Researcher: An isoleucine on one of the target's helices lies amid the residues this nanobody covers. The target is a GIY-YIG domain-containing protein from the PVC group of bacteria.

Target sequence: MYFVYILYCPETGLSYVGHTSHLILRYYEHRDGMSRWTRRMRSPFLVYWEHFESRSEAMRREKYFKHGCGFRVRGEIIQRFTVEWM

Starting nanobody: QVQLQESGGGLVQAGESLRLSCAASGGGFIIAIMGWFRQAPGKEREFVASIDGETGSTYAMDFVKGRFTISRDNSKNTLYLQMNSLKPEDTAVYYCAALARPRGGTRRVGYIYWGQGTQVTVSS

The two are predicted to dock like this:
């Protein structure tokens, strides 16, 4: 079981896309600043995730969110979160 | 929103067992993943085990494999941790954690919600 997830920090406007097999642990690690890239995100929110049975599917979906049309979809997810949550 | 209440902690001797429970409550949310963390005095909170409510998949850290078993009763929205062969180094406050999202949305938004903790003390 694998996850693709999106983090967003409203205070900085930064977002991050990753994949993991341990979503709750990985999200906790991001909040503790253990990941170099997400250390700049003071209070990251987990705004999206999806399940995948294989790592390769999760990696392909992660790549989708980082480029092109997927990057725009990521922006829409974040915008939706800010409207509904904040 | 999400309220988590742990129970089942206490004082036991090394080699004995305990069963922790975590009752989840609060309308308007979906709990996707639940887990246990622990924190010993003077140490950072550490992950113990988790269970995915949709798939039933479990994951546990190596330091508890073979001794601790995580499970969930979805009908009661209750998480369990069966702790066998307890050691003094298992002494800690045990916290229930839930990754949950509001109902009625199509987006998978999640927070980690925490219980108040339950003390487990293992004497030699």
């Amino acid at each position: 079981m694998y996850f693709v997830y999106i983090l967003y920090c409203p205070e900085t406007g930064l977002s991050y896309v990753g994949h993991t097999s341990h979503l709750i642990l990985r999200y906790y690690e991001h909040r503790d600043g253990m990941s170099r890239w997400t250390r700049r995100m003071r209070s990251p929110f987990l705004v999206y995730w999806e399940h995948f049975e294989s790592r390769s599917e999760a990696m392909r979906r992660e790549k989708y969110f980082k480029h092109g049309c997927g990057f725009r979809v990521r922006g829409e997810i974040i915008q939706r979160f800010t409207v509904e949550w904040m | 929103q999400v309220q988590l209440q742990e129970s089942g902690g206490g004082l036991v001797q090394a080699g004995e067992s305990l069963r922790l429970s975590c009752a989840a409550s609060g309308g308007g949310f979906i709990i996707a993943i639940m887990g246990w963390f622990r924190q010993a005095p003077g140490k950072e909170r550490e992950f113990v085990a988790s269970i995915d409510g949709e798939t039933g998949s479990t994951y546990a850290m190596d330091f508890v494999k073979g001794r601790f078993t995580i499970s969930r009763d979805n009908s009661k929205n209750t998480l369990y941790l069966q702790m066998n062969s307890l050691k003094p180094e298992d002494t800690a406050v045990y916290y229930c954690a839930a990754l949950a999202r509001p109902r009625g949305g199509t987006r998978r938004v999640g927070y980690i919600y925490w219980g108040q903790g339950t003390q487990v003390t293992v004497s030699s």

Modeller: That is the target's Ile24, numbering each chain sequentially rather than by an antibody scheme. Every structure and binding effect here is a computed estimate, not a measurement.

Researcher: The first step is G105S, at a CDR3 glycine with no steady target contact. Does the variant hold on more tightly?

Modeller: Seemingly not; its predicted grip loosens. Ser105 finds no partner either. Elsewhere, the binder's Tyr111 gains the target's Phe81, while its Ile112 loses the target's Tyr28. Perhaps the loop needs glycine's flexibility.

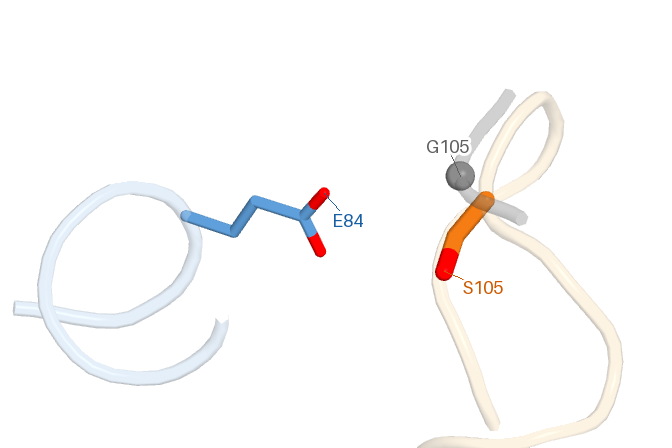
G105S near the target's Glu84, with the old side chain gray, the new one orange and target residues blue. Dashes in these pictures mark polar contacts in a single prediction; a bond that most other predictions lack is treated as absent in the text.

Researcher: Tyr59 in CDR2 rests against the target's His22. Any benefit from Y59H?

Modeller: None; it is a large predicted liability. The complex has no reliable arrangement, possibly because the smaller, more polar ring covers His22 poorly.

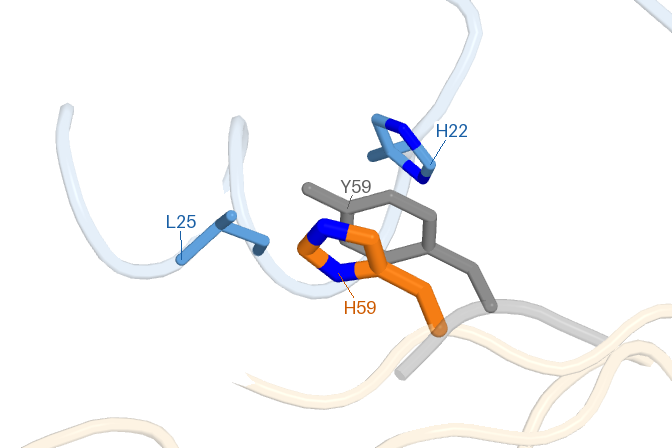
Y59H with the target's His22 and Leu25.

Researcher: Leu99 in CDR3 nestles among the target's Leu23, Ile24, Tyr27 and Leu46. Does L99F make the binder less effective?

Modeller: Yes, far less effective in the predictions, with no dependable placement on the target. Phenylalanine is also hydrophobic, but its rigid ring may not fit this hollow.

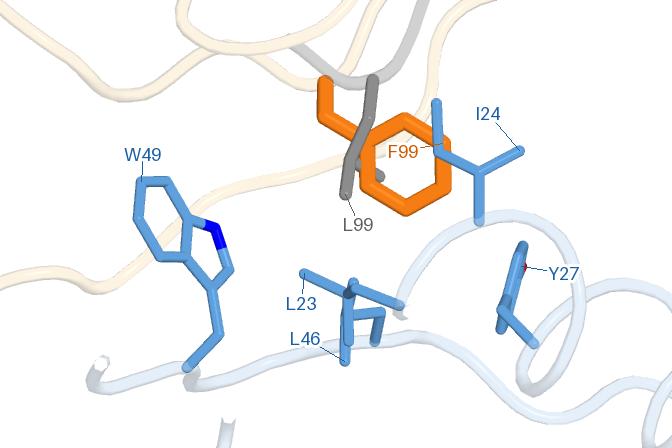
L99F with the target's Leu23, Ile24, Tyr27, Leu46 and Trp49.

Researcher: Does Y59N, replacing the tyrosine against the target's His22, leave binding intact?

Modeller: No, it severely impairs predicted binding, and the docking becomes uncertain. Asparagine, like histidine, can hydrogen bond, so the missing ingredient is probably tyrosine's broad surface.

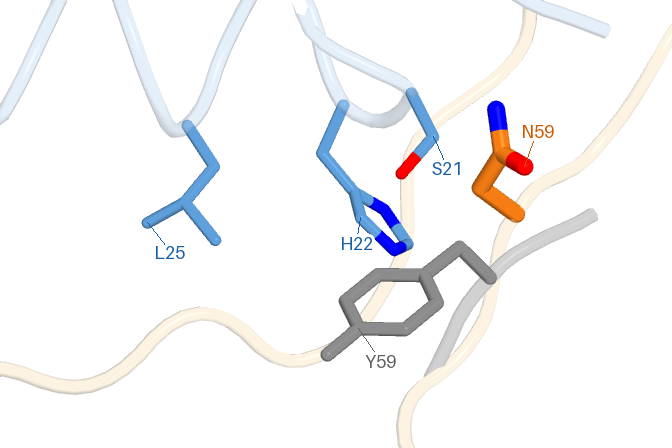
Y59N with the target's Ser21, His22 and Leu25.

Researcher: Ile112 in CDR3 touches the target's Ile24, Tyr27 and Tyr28. How does I112L change binding?

Modeller: It boosts predicted binding, and this variant becomes the working design. Leu112 keeps the same partners, and branching farther from the backbone may let it settle more comfortably. The contacts alone don't explain the gain, since some disappear: binder Arg45's backbone hydrogen bond to Tyr28, Pro102's contact with Trp85 and Tyr111's with Phe45.

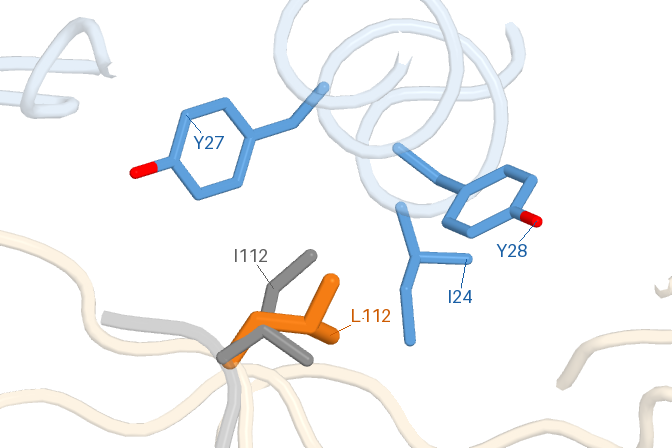
I112L with the target's Ile24, Tyr27 and Tyr28.

Researcher: L99M replaces the leucine lying among the target's Leu23, Ile24, Tyr27 and Leu46. Is the hold tighter?

Modeller: Seemingly not; the modelled grip loosens sharply, leaving no trustworthy complex. Methionine is close in size but unbranched, which suggests that shape matters here.

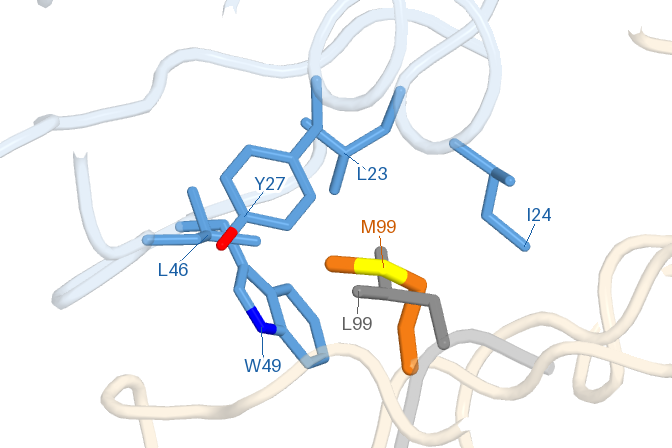
L99M with the target's Leu23, Ile24, Tyr27, Leu46 and Trp49.

Researcher: Ser57 in CDR2 just grazes the target's Met1. Any benefit from S57Y?

Modeller: No predicted benefit, no harm. Tyrosine also only grazes Met1, so its extra surface apparently goes unused. Ser57 stays.

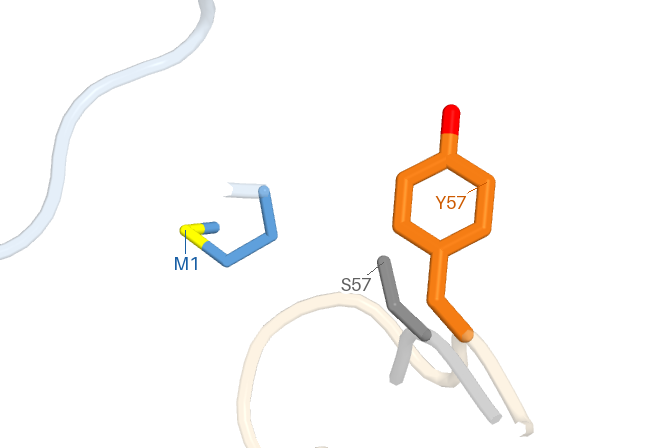
S57Y with the target's Met1.

Researcher: Ser50, also in CDR2, brushes the target's Ile24. Does S50G render the binder less effective?

Modeller: Yes, predicted binding is much weaker. Gly50 has no steady contact, and binder Arg107 loses its salt bridge to the target's Glu84. So light a touch hardly explains the drop; serine may help support the binding face.

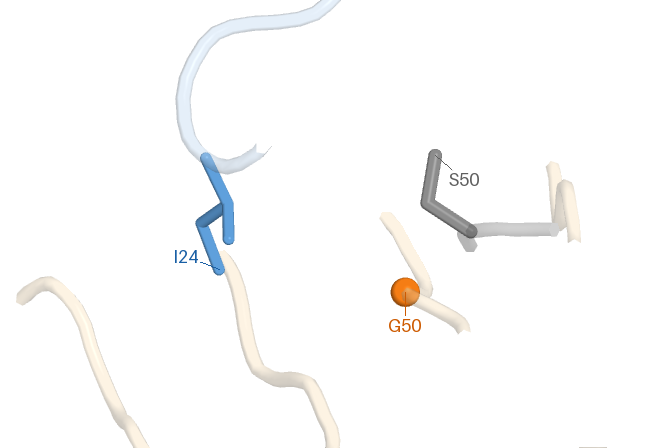
S50G with the target's Ile24.

Researcher: Y59W puts tryptophan where tyrosine meets the target's His22. Does binding stay intact?

Modeller: Yes, essentially untouched in the predictions. Trp59 lies against His22, hydrogen bonds to it and also reaches the target's Leu25. Given the histidine and asparagine results, a large aromatic ring seems to be the requirement. The added contacts bring no clear gain, so Tyr59 stays.

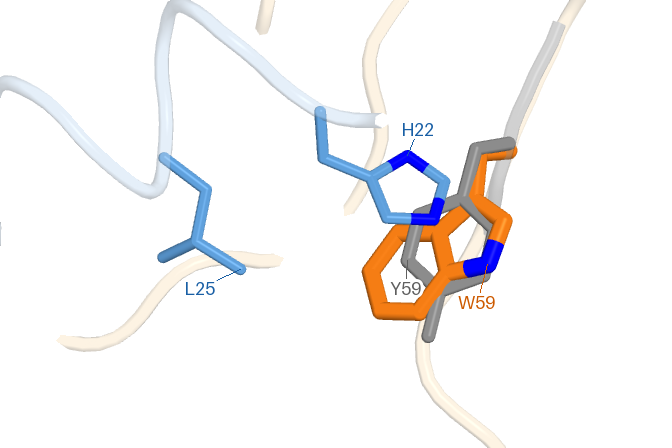
Y59W with the target's His22 and Leu25.

Researcher: Arg107 in CDR3 leans on the target's Glu84 and forms a salt bridge with it. What does R107K do?

Modeller: It leaves predicted binding as is. Lysine gives up the packing but keeps the salt bridge, so either positive side chain seems to serve. Arg107 is retained.

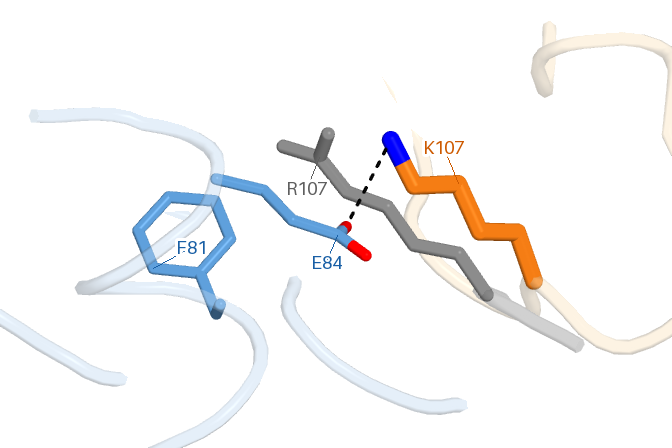
R107K with the target's Phe81 and Glu84.

Researcher: Neighbouring Arg108 lies along the target's Tyr48 and Trp49 and hydrogen bonds to Trp49's backbone. Does R108N hold more tightly?

Modeller: Seemingly not; the computed grip stays similar. Asn108 still touches Tyr48 and bonds to Trp49 through its own backbone, so arginine's length and charge look dispensable. The substitution is not kept.

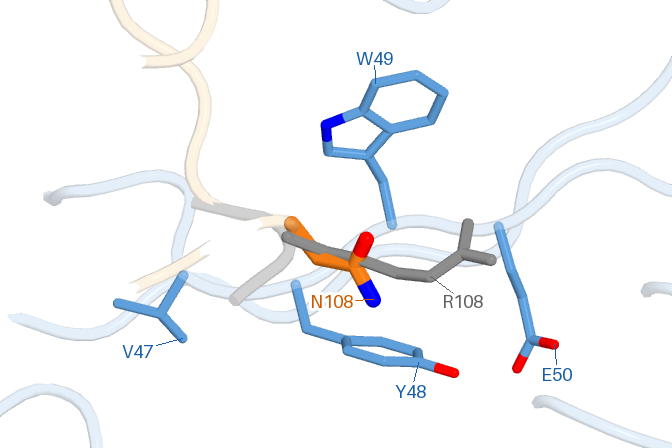
R108N with the target's Val47, Tyr48, Trp49 and Glu50.

Researcher: Tyr111 in CDR3 has no steady target contact in the working design. Any benefit from Y111F?

Modeller: Yes, a predicted benefit, and Phe111 joins Leu112 in the working design. The ring now rests on the target's Trp85, plausibly because losing the hydroxyl suits that nonpolar surface. Binder Pro102 regains Trp85, Arg45 recovers its bond to Tyr28, and Val109's backbone bonds to Trp49. Arg107 stops packing against Glu84, and Leu112 against Tyr28.

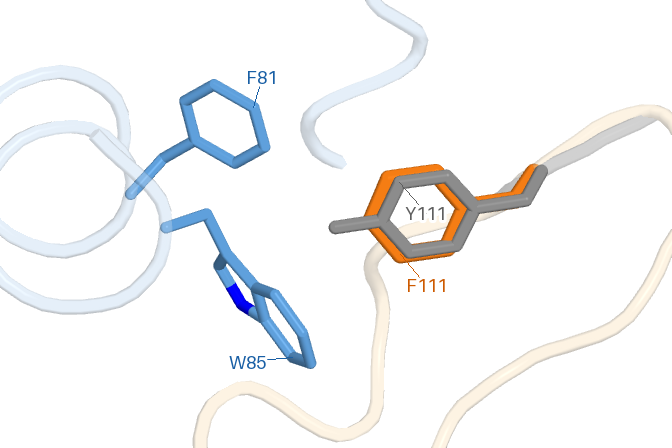
Y111F with the target's Phe81 and Trp85.

Researcher: Gly35 in CDR1 makes glancing contact with the target's Ile24. Does G35R make the binder less effective?

Modeller: Yes, drastically so by prediction, and no convincing complex emerges. A long, charged side chain probably has no room beside that hydrophobic residue.

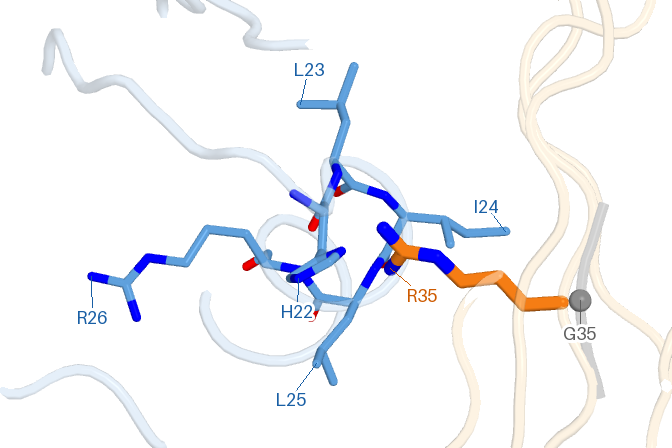
G35R laid onto the earlier design's pose, with the target's His22 through Arg26.

Researcher: Gly28 in CDR1 has no lasting contact with the target. Does G28T leave binding intact?

Modeller: Yes, modelled binding is about the same, and Gly28 stays. Threonine finds no partner either. Binder Arg108 now packs against Trp49 and Arg107 against Glu84, though Arg107 also nears the target's like-charged Arg80.

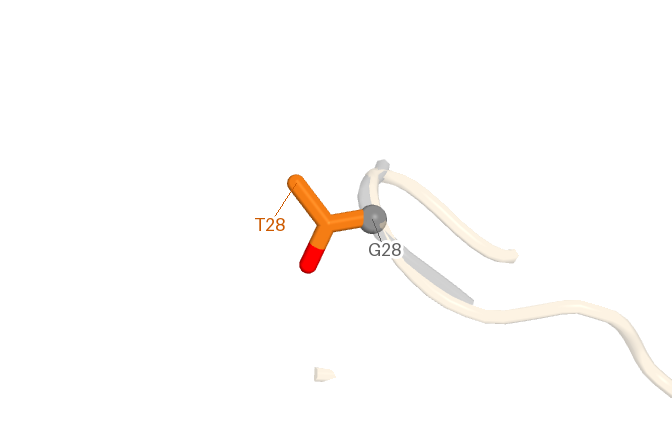
G28T, with no target residue close enough to draw.

Researcher: Ala97, at the base of CDR3, skims the target's Ile24. How does A97F change binding?

Modeller: It erodes predicted binding heavily, and the binder's placement becomes unreliable. A light contact need not mean spare room: the ring probably crowds Ile24 or the binder's own residues.

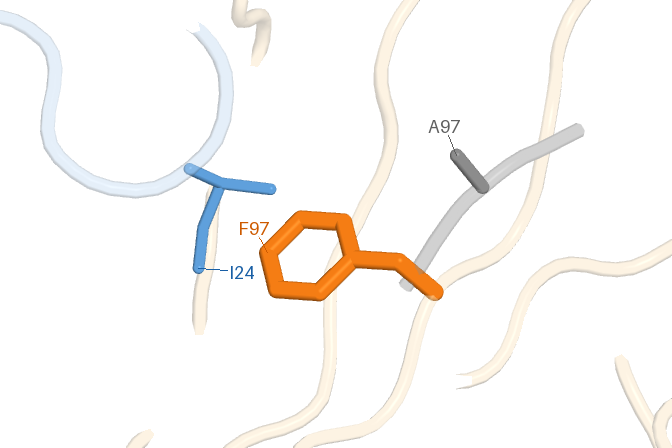
A97F with the target's Ile24.

Researcher: L99A shortens the leucine that meets the target's Leu23, Ile24, Tyr27 and Leu46. Does it hold more tightly?

Modeller: Seemingly not; the predicted grip is far looser, with no credible docking. Alanine presumably leaves a cavity. With phenylalanine and methionine also faring badly, the hollow appears to need both leucine's size and its shape.

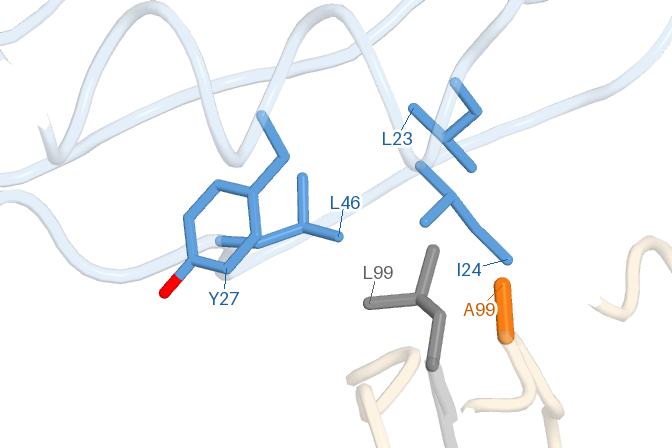
L99A with the target's Leu23, Ile24, Tyr27 and Leu46.

Researcher: Ala98 in CDR3 also lightly touches the target's Ile24. Any benefit from A98P?

Modeller: None; it is a major computed liability, leaving the complex ill-defined. Proline restricts the backbone and lacks an amide hydrogen, so it may distort the strand leading to binder Leu99.

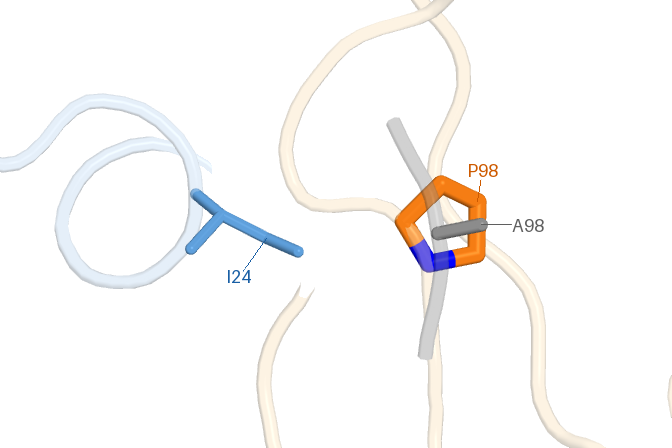
A98P laid onto the earlier design's pose, with the target's Ile24.

Researcher: Gly104 in CDR3 makes no consistent target contact. Does G104R render the binder less effective?

Modeller: No; it is predicted to be equally effective. Arg104 only brushes the target's Glu84, without a salt bridge, and is not carried forward.

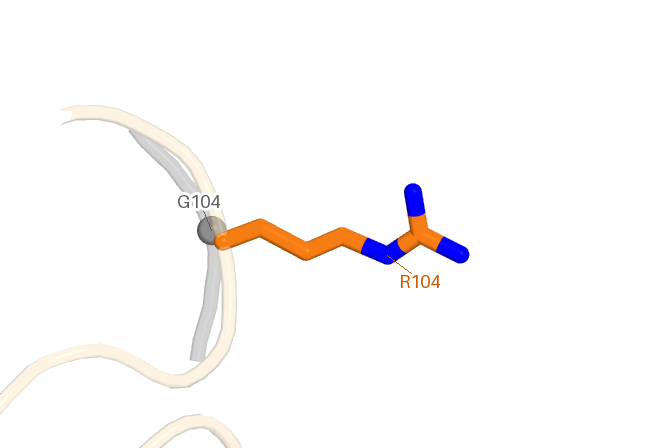
G104R, with no target residue close enough to draw.

Researcher: Which design comes out best overall?

Modeller: The one carrying I112L and Y111F. Its predicted binding is far better than the starting design's, and its interface is modelled confidently.

Final sequence: QVQLQESGGGLVQAGESLRLSCAASGGGFIIAIMGWFRQAPGKEREFVASIDGETGSTYAMDFVKGRFTISRDNSKNTLYLQMNSLKPEDTAVYYCAALARPRGGTRRVGFLYWGQGTQVTVSS

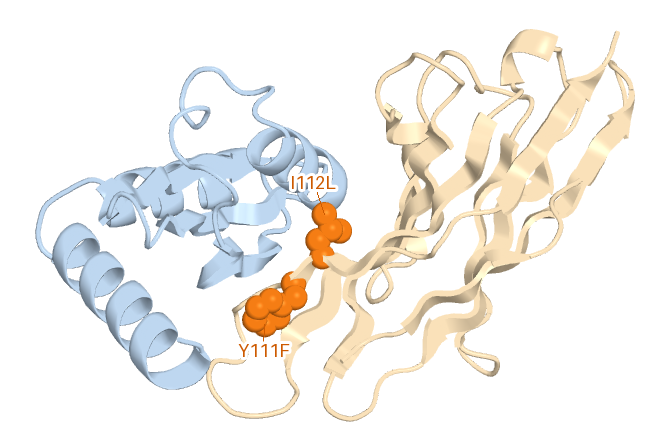
The final complex, with the target pale blue, the binder pale orange and the side chains that differ from the start as orange spheres.

Researcher: What does this target want from a binder?

Modeller: The predictions favor closely fitted hydrophobic side chains around the target's Ile24. Binder position 99 wants leucine, in the hollow completed by Leu23, Tyr27 and Leu46. Position 112 prefers leucine to isoleucine against Ile24 and Tyr27. Position 111 prefers phenylalanine to tyrosine against Trp85, and position 59 needs a large aromatic, tyrosine or tryptophan, against His22.

The modelled interface also rests on positions not varied here. Binder Ile33 meets Phe3, Leu23 and Ile24, and Val109 meets Val47, Phe81 and Trp85. Framework aromatics cover Leu25 and Tyr28, while the CDR3 backbone hydrogen bonds to the target's strand at Leu46 and Trp49.

Binder positions 28, 57, 104, 107 and 108 accept the substitutions tried without predicted gain. The predictions favor keeping Ser50 and Gly105, and avoiding bulk at 35 and 97, proline at 98, and smaller polar side chains at 59.